# Nanobody design against a protein-(glutamine-N5) methyltransferase

The target is protein-(glutamine-N5) methyltransferase from Bifidobacterium.

Target sequence: MAAREIMTIQIRDGIDLDFDEIDRNTNTPRTRIGWDEALAALEAVDPRAAREEVWHRSSGWWKLEPGRAIRCDLAIVIDPNKIVRCVANIDGVIKGGDYRQGRIQLLGSVAGPEYDPWYGKLVQRNASKNPIAYIDEQAILPPKDVADGTTVIYEDKRKAASR

Starting nanobody, numbered sequentially: EVQLVESGGGLVQPGGSLRLSCAASGVTFGFIQMGWFRQAPGKGREFVATHYSEDGDRRTNYADSVKGRFTISRDNAGNSVYLQMNSLRAEDTAVYYCLFESEDPDFPGYFYEYWGQGTQVTVSS

Structure prediction before any mutation:
């Protein structure tokens, strides 16, 4: 049996969209993507709302292989500094048609509070500029094992060697 | 700042032809996709056609309602897109918007979309 993977999605700084890209989880448009100071401020006062907005901004539409995505139970959204900002369940995928050129919308929701220990921690995935990368589920520190002094919950040893 | 300028709209009889053009200015990086949408009064925006080009992979896609009648093309400099509309019908009456899409060169998988102001096409006897 192949080991289960977790999808990571690295997002960039916040940018307004000119086009109403519909998030199929909410059926409402994404008007902004990425991580920004407004979301950081929201995270400080209403973490659940911030996570829901991060997922809304980040669940699609990506260049990724849909079969691999659907085999993941979780997506972890990390900011430009690789800090966890959302953990979401993956319940399905939608393949985009003509205009979207086969890009993928992830269907899912923000995961439960058992993952709270991962928030604010570093996921040191590979150095690829591709927003989408997969990590071995068994290589990430389980939420129950995250201690107060922990800062890194995953580190890709191959990334360090390939420099 | 990227700016799109559309042209070629107008009034035409059923069965007639029009050629729409859309040109971009202010571009530093190439576009991976250029296309056309349309919006009839009281209706949502409808996909018409797109020309996709990335790493030598060139594709055109058409809405079923326009296949065989409309042809999308682009200039090789990559800053203009065209829509040749033949055998026009009353139901083609709409404001036509061009769409250009670029990919962030420093963050692959992030796309920026630019929209024109629209040009009116009216097919009427």
């Amino acid at each position: 049996m192949a080991a289960r993977e977790i999808m990571t999605i690295q997002i960039r700084d916040g940018i307004d969209l000119d086009f109403d890209e519909i998030d199929r989880n909410t059926n409402t448009p994404r008007t902004r993507i990425g991580w920004d100071e407004a979301l950081a401020a929201l995270e400080a006062v209403d973490p659940r709302a911030a996570r829901e907005e991060v997922w809304h901004r980040s669940s699609g539409w990506w260049k990724l292989e849909p079969g691999r995505a659907i085999r993941c139970d979780l997506a972890i959204v990390i900011d430009p500094n690789k800090i966890v900002r959302c953990v979401a369940n993956i319940d399905g995928v939608i393949k985009g048609g003509d205009y979207r050129q086969g890009r993928i919308q992830l269907l899912g929701s923000v995961a439960g509070p058992e993952y709270d220990p991962w928030y604010g921690k570093l996921v040191q995935r590979n150095a690829s500029k591709n927003p989408i990368a997969y990590i071995d589920e068994q290589a990430i520190l389980p939420p129950k094992d995250v201690a107060d002094g922990t800062t890194v919950i995953y580190e890709d040893k191959r990334k360090a060697a390939s420099r | 700042e990227v700016q799109l300028v559309e042209s070629g709209g107008g009034l035409v009889q059923p069965g007639g032809s029009l050629r729409l053009s859309c040109a971009a200015s202010g571009v530093t990086f190439g576009f991976i996709q250029m296309g056309w949408f349309r919006q009839a009064p009281g209706k949502g925006r409808e996909f018409v056609a797109t020309h996709y080009s990335e790493d030598g992979d060139r594709r055109t896609n058409y809405a079923d309602s326009v296949k065989g009648r409309f042809t999308i093309s682009r200039d090789n400099a990559g800053n203009s897109v065209y829509l040749q509309m033949n055998s026009l019908r009353a139901e083609d009456t709409a404001v036509y918007y061009c769409l250009f899409e670029s990919e962030d060169p420093d963050f692959p998988g992030y796309f920026y979309e630019y929209w024109g102001q629209g040009t009116q096409v009216t097919v009427s006897s």

No binding was measured; every structure and outcome here comes from computational prediction.

## CDR3 and the flanking loops

Would P108->L, in CDR3, make the starting nanobody a stronger or a weaker binder?

Result: Stronger, by prediction, and this candidate becomes the current lead. Proline lies against target K129; leucine keeps that contact and adds a backbone-to-backbone hydrogen bond with it. Leucine has the backbone NH that proline lacks, which may help, though contacts also shift elsewhere, including the loss of binder Q33's hydrogen bond to target Q101.

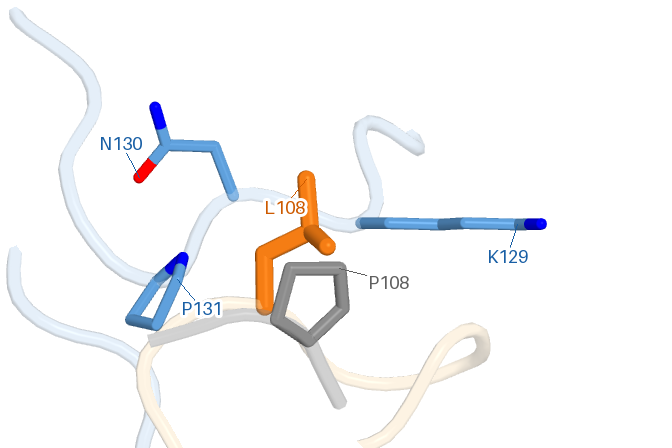
P108->L beside target K129, N130 and P131, with the old side chain gray, the new one orange and target residues blue. These views use one predicted model apiece and draw its polar contacts as dashes; the text follows the consensus of the predictions, so the two can differ.

What is the binding consequence of Q33->K in CDR1, R59->S in CDR2 and E113->F in CDR3?

Result: Predicted binding falls sharply, with no reliable placement on the target. In the current lead, binder Q33 and E113 both rest on target Y99 and hydrogen-bond to it, while R59 only grazes target Q101. E113 also forms a salt bridge with target R100. Phenylalanine cannot replace those polar bonds, though any of the changes could be responsible.

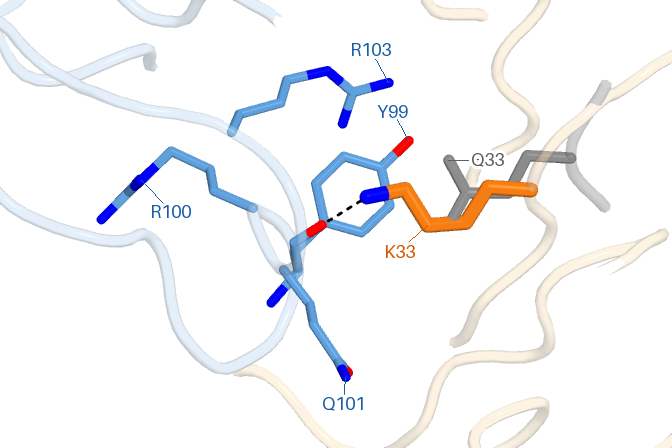
Q33->K with target Y99, R100, Q101 and R103.

Do the CDR3 changes E101->D, F107->R and F111->Y help or hurt?

Result: They are predicted to hurt badly, leaving the binding position uncertain. Binder E101 pairs with target R103, F111 lies against target K63 and R103, and F107 covers target Q10, I11, R12 and P131. Aspartate shortens the acid's reach, and arginine puts positive charge beside target R12. Either could contribute, as could the new hydroxyl.

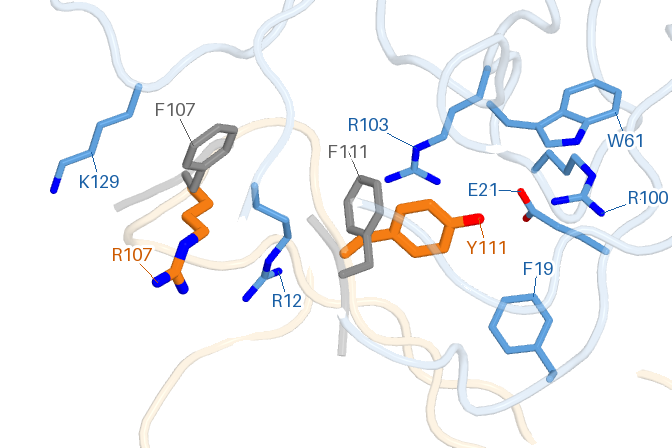
F107->R and F111->Y with target R12, R100, R103 and K129.

Should we worry about I32->V in CDR1 with D106->E and Y110->K in CDR3?

Result: Yes, modelled binding is far worse, and no convincing complex forms. Binder I32 only brushes target R103, and D106 forms a salt bridge with target K129. Y110 nestles against target R12, I33 and W62 and hydrogen-bonds to the R12 backbone. Losing that ring is a plausible cause, though it is not tested alone.

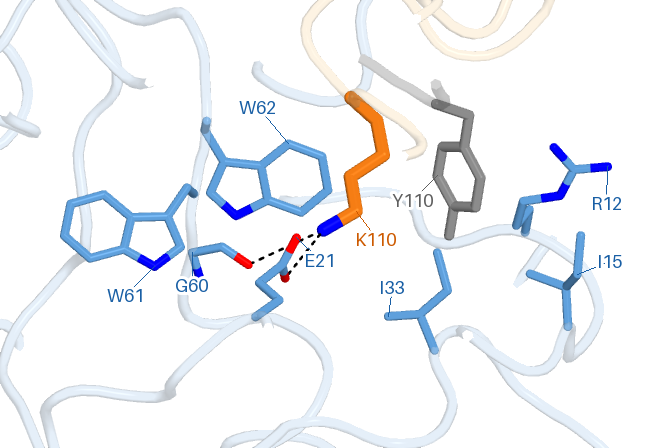
Y110->K with target R12, I33, W61 and W62.

## Around target Y99 and W62

Would Y52->A in CDR2 with L99->F in CDR3 give a stronger or a weaker candidate?

Result: Weaker, the prediction suggests, so neither is kept. Binder position 52 has no steady contact before or after, and phenylalanine meets target Y99 as leucine does. Elsewhere, binder F37, N61 and D106 lose their respective contacts with target F19, Q101 and K129. The larger ring may shift the fit, or Y52 may support its own loop.

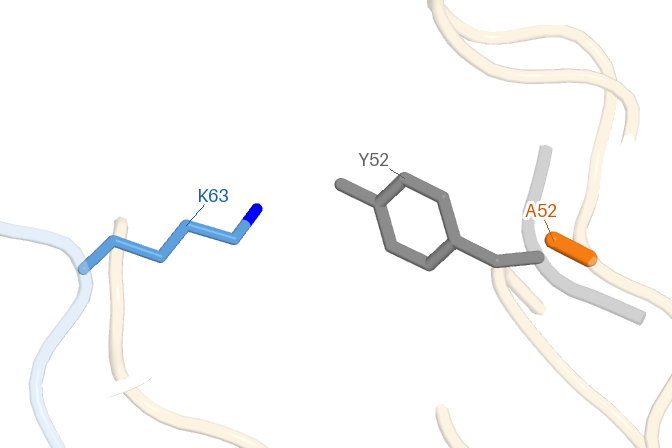
Y52->A with target K63.

Summarise the effect on binding of P105->Q and Y110->E, both in CDR3.

Result: Computed binding is greatly reduced, with no dependable pose. Binder P105 makes a backbone hydrogen bond to target K129, and its ring may stiffen the loop. Glutamate at 110 offers little to the largely nonpolar surface of target I33 and W62. Both charges have now fared poorly in place of Y110, each alongside other changes.

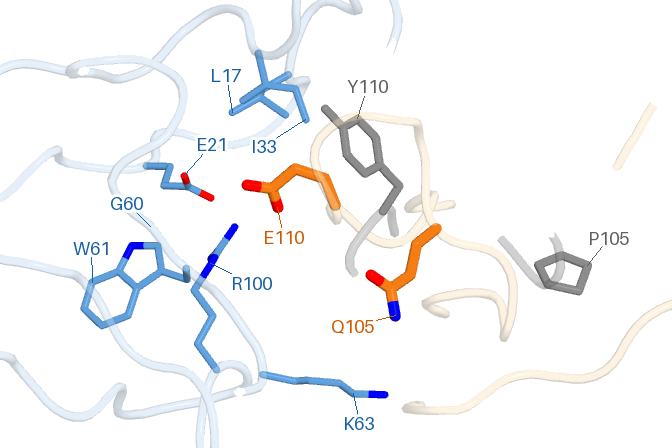
P105->Q and Y110->E, overlaid on the earlier pose, with target I33, W61 and K63.

Does pairing L99->P with Y112->I, at opposite ends of CDR3, help or hurt?

Result: It hurts greatly in the prediction, which cannot settle on a complex. Binder L99 presses against target Y99, whereas Y112 makes only a glancing contact with target R12. Proline could both shrink the hydrophobic contact and distort the strand entering CDR3, but its effect cannot be separated from isoleucine's.

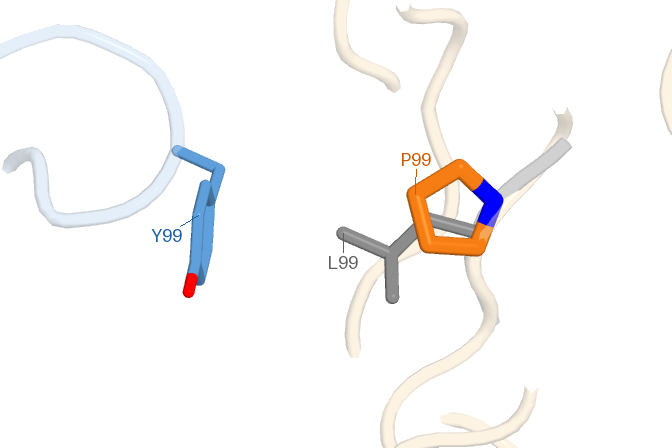
L99->P, overlaid on the earlier pose, with target Y99.

Is there reason to worry about F29->S in CDR1 with G109->N in CDR3?

Result: No, binding is expected to improve, and both changes enter the current lead. Glycine hardly reaches target W62 and P131. Asparagine fits against target W62, K63 and P131 and hydrogen-bonds to N130 and the K63 backbone. Binder Y110 also regains contact with target P131, while F107 loses target Q10. Position 29 makes no steady contact either way, so asparagine's amide is the likelier, though unproven, source of the gain.

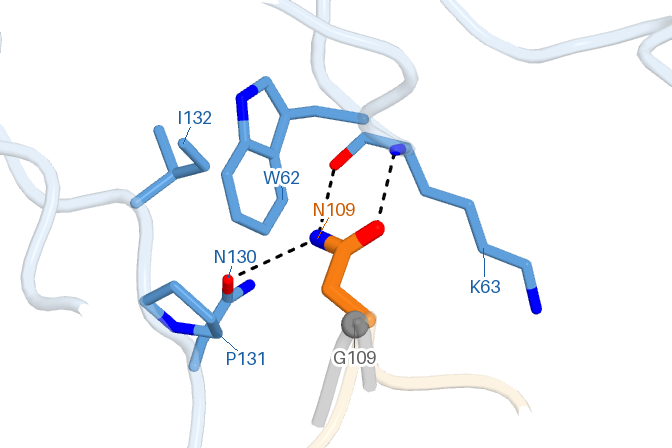
G109->N with target W62, K63, N130, P131 and I132.

## Target K63 and the adjoining loops

Would the CDR3 changes E103->Q, F111->I and Y112->K strengthen or weaken binding?

Result: Modelled binding is much weaker, and the nanobody's position is unresolved. Glutamine removes the charge behind binder E103's salt bridge with target K63. Isoleucine replaces the flat ring lying against target K63 and R103, and lysine brings positive charge to where Y112 skims target R12. All could be unfavorable at this basic surface.

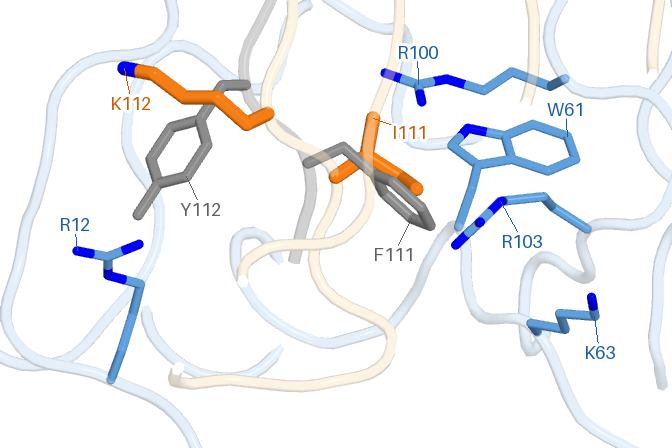
F111->I and Y112->K with target R12, K63, R100 and R103.

What does N109->K alone, in CDR3, mean for binding?

Result: A large predicted loss, with no credible pose. This single change shows that position 109 is selective. Lysine probably cannot reproduce asparagine's hydrogen bonds to target K63 and N130, and its long, positive side chain may fit poorly among target W62, K63 and P131.

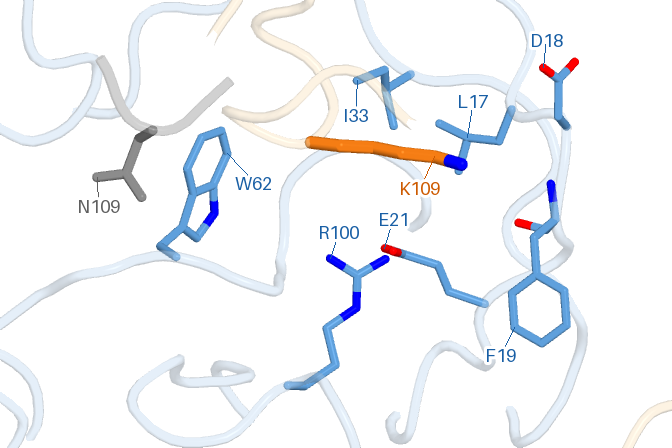
N109->K, overlaid on the earlier pose, with target F19, I33, W62 and R100.

Do T50->L and E54->Q in CDR2, with P105->D in CDR3, help or hurt?

Result: They are predicted to hurt severely, and no arrangement is convincing. Binder T50 sits against target Y99, E54 forms a salt bridge with target K63, and P105 now only brushes target K129. Crowding by leucine, the lost charge pair and a looser CDR3 are all possible explanations.

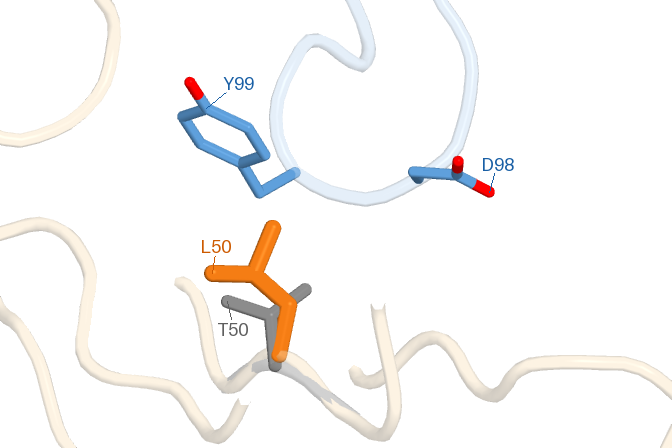
T50->L, overlaid on the earlier pose, with target D98 and Y99.

Should the CDR3 substitutions L99->I and L108->I be a concern?

Result: Yes, computed binding is far worse, without a trustworthy pose. Binder L99 contacts target Y99, and L108 holds target K129 through packing and a backbone hydrogen bond. Isoleucine is similarly hydrophobic but branches closer to the backbone, so shape may matter at one or both sites.

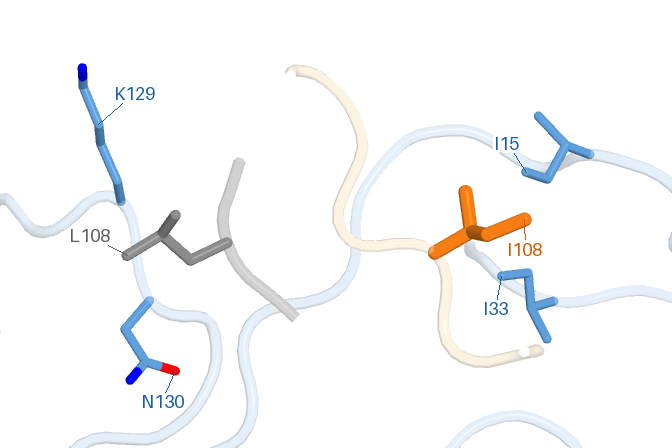
L108->I, overlaid on the earlier pose, with target I15, I33, K129 and N130.

## Target R100, R12 and K129

Would R59->E in CDR2 with E113->M in CDR3 make a stronger or a weaker candidate?

Result: Weaker, according to the prediction. Binder position 59 only grazes target Q101 with either residue. Methionine keeps the contact with target Y99 and adds one with F19, but gives up E113's salt bridge to target R100. The extra hydrophobic contact may not repay that loss, though the charge reversal at 59 could also matter.

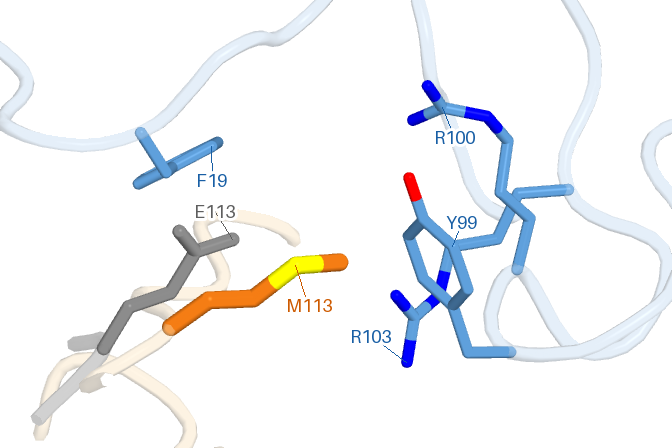
E113->M with target F19, Y99, R100 and R103.

Summarise how L108->K and Y110->K in CDR3 affect binding.

Result: Predicted binding drops steeply, and the complex is poorly defined. Binder L108 lies along target K129, while Y110 spans target R12, I33, W62 and P131. The lysines replace hydrophobic bulk with positive charge near target K129 and R12, so repulsion and lost packing could both contribute.

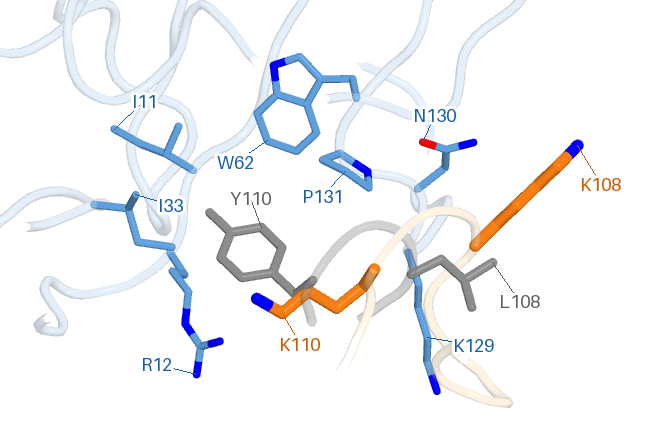
L108->K and Y110->K with target R12, I33, W62, K129 and P131.

Does F107->D, in CDR3, help or hurt?

Result: It hurts badly in the modelling, which finds no reliable pose. Binder F107 rests on target R12 and P131. An acid might seem a good partner for arginine, but the ring's broad nonpolar face appears to matter more. That reading also fits the earlier candidate carrying F107->R.

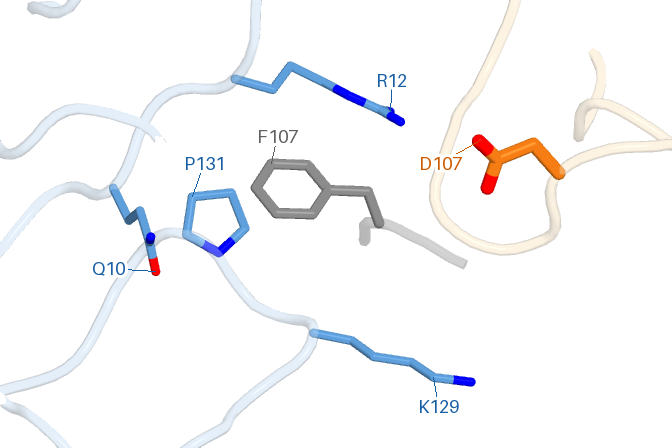
F107->D, overlaid on the earlier pose, with target Q10, R12, K129 and P131.

## CDR2 and CDR3 around the target's D98 to R103 stretch

Is T50->S, in CDR2, anything to worry about?

Result: Yes, binding is predicted to worsen, so threonine stays. Serine still touches target Y99, and binder N61 gains a contact with target D98. The contacts do not explain the decline, although threonine's methyl group may give a snugger fit.

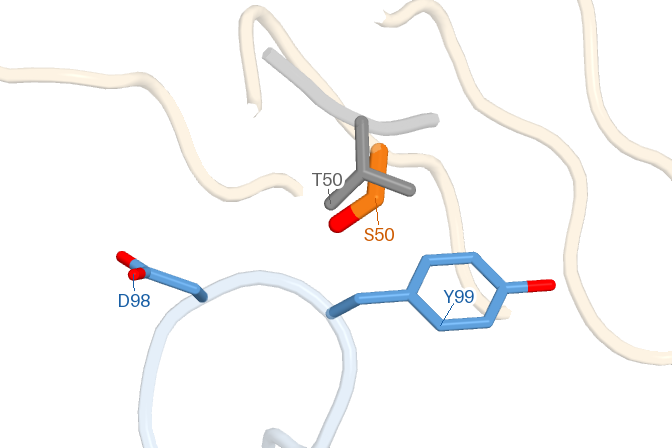
T50->S with target D98 and Y99.

Would R59->H in CDR2, with S102->T and L108->P in CDR3, be stronger or weaker?

Result: Stronger, the prediction suggests, and this candidate becomes the current lead. Histidine gives up arginine's faint contact with target Q101, and binder position 102 has no steady contact either way. The restored proline still touches target K129 but loses the backbone hydrogen bond, and binder E54 loses its salt bridge to target K63. These contacts do not account for the gain; a better-shaped loop is one possibility. Leucine at 108 is evidently dispensable here.

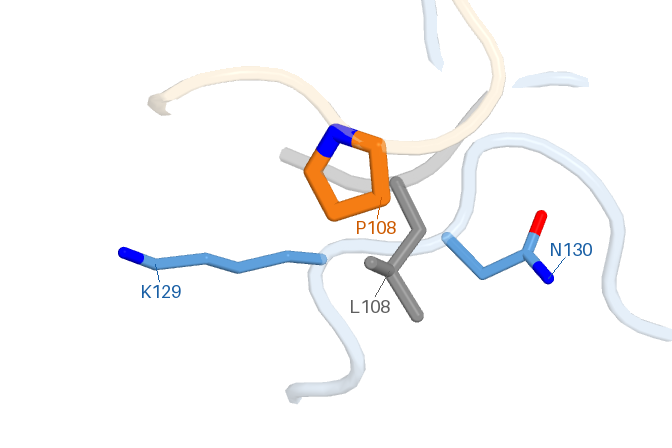
L108->P with target K129 and N130.

What is the binding consequence of E101->F and F111->Y in CDR3?

Result: Reduced binding is predicted, and the current lead stands. Phenylalanine at 101 trades the salt bridge with target R103 for contact with target Y99. Tyrosine at 111 keeps target R103 but loses K63. Binder N61 gains a hydrogen bond to target D98, while E113 loses its hold on target Y99. The missing charge pair and displaced contacts probably outweigh the additions.

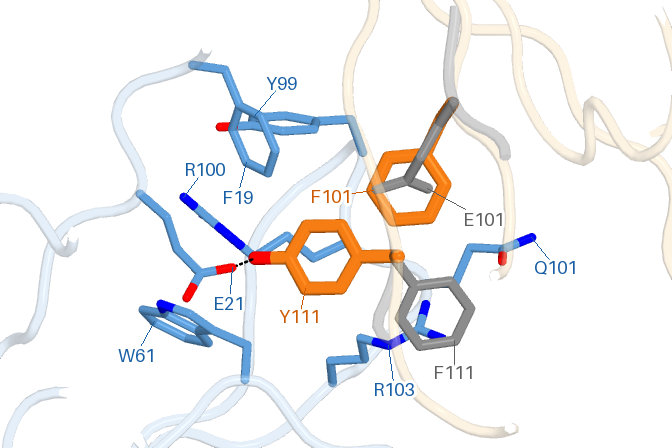
E101->F and F111->Y with target F19, Y99, R100 and R103.

## The interface as a whole

The best design carries F29->S, R59->H, S102->T and G109->N, with proline back at 108. It is predicted to bind far better than the starting nanobody, with a confidently modelled interface.

Final sequence: EVQLVESGGGLVQPGGSLRLSCAASGVTSGFIQMGWFRQAPGKGREFVATHYSEDGDRHTNYADSVKGRFTISRDNAGNSVYLQMNSLRAEDTAVYYCLFETEDPDFPNYFYEYWGQGTQVTVSS

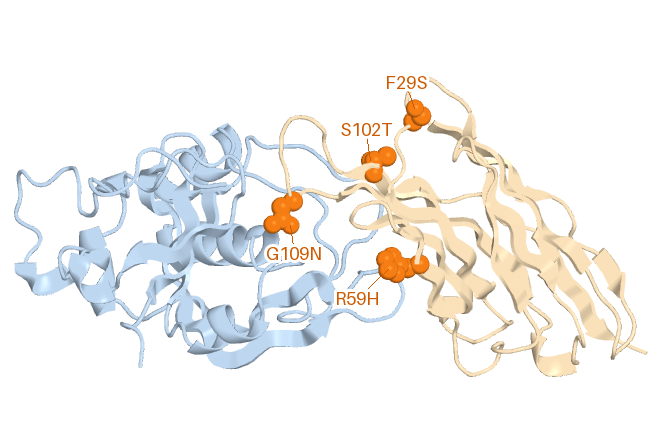
The final complex, with the target pale blue, the binder pale orange and side chains that differ from the start as orange spheres.

The predictions favor a CDR3 that lays aromatic rings on the target's basic and nonpolar side chains: F107 on target R12, Y110 across R12, I33, W62 and P131, and F111 on K63 and R103. Among them, position 109 favors asparagine, whose compact amide bonds to target N130 and the K63 backbone. Proline or leucine can serve at 108, against target K129.

Target Y99 anchors another patch, met by binder Q33, F37, L99 and E113. The predictions favor keeping leucine at 99 and threonine at nearby position 50. They also favor retaining the binder's acids: E101 pairs with target R103, D104 with target R12, and E113 hydrogen-bonds to target Y99. In the final complex, binder Y112 also bonds to target R12 and covers I15, L17 and F19.

The clearest things to avoid, each tested alone, are aspartate at 107, lysine at 109 and serine at 50. Combined changes also argue, less directly, against charge at 110, added positive charge in CDR3 and trading salt bridges for hydrophobic contact.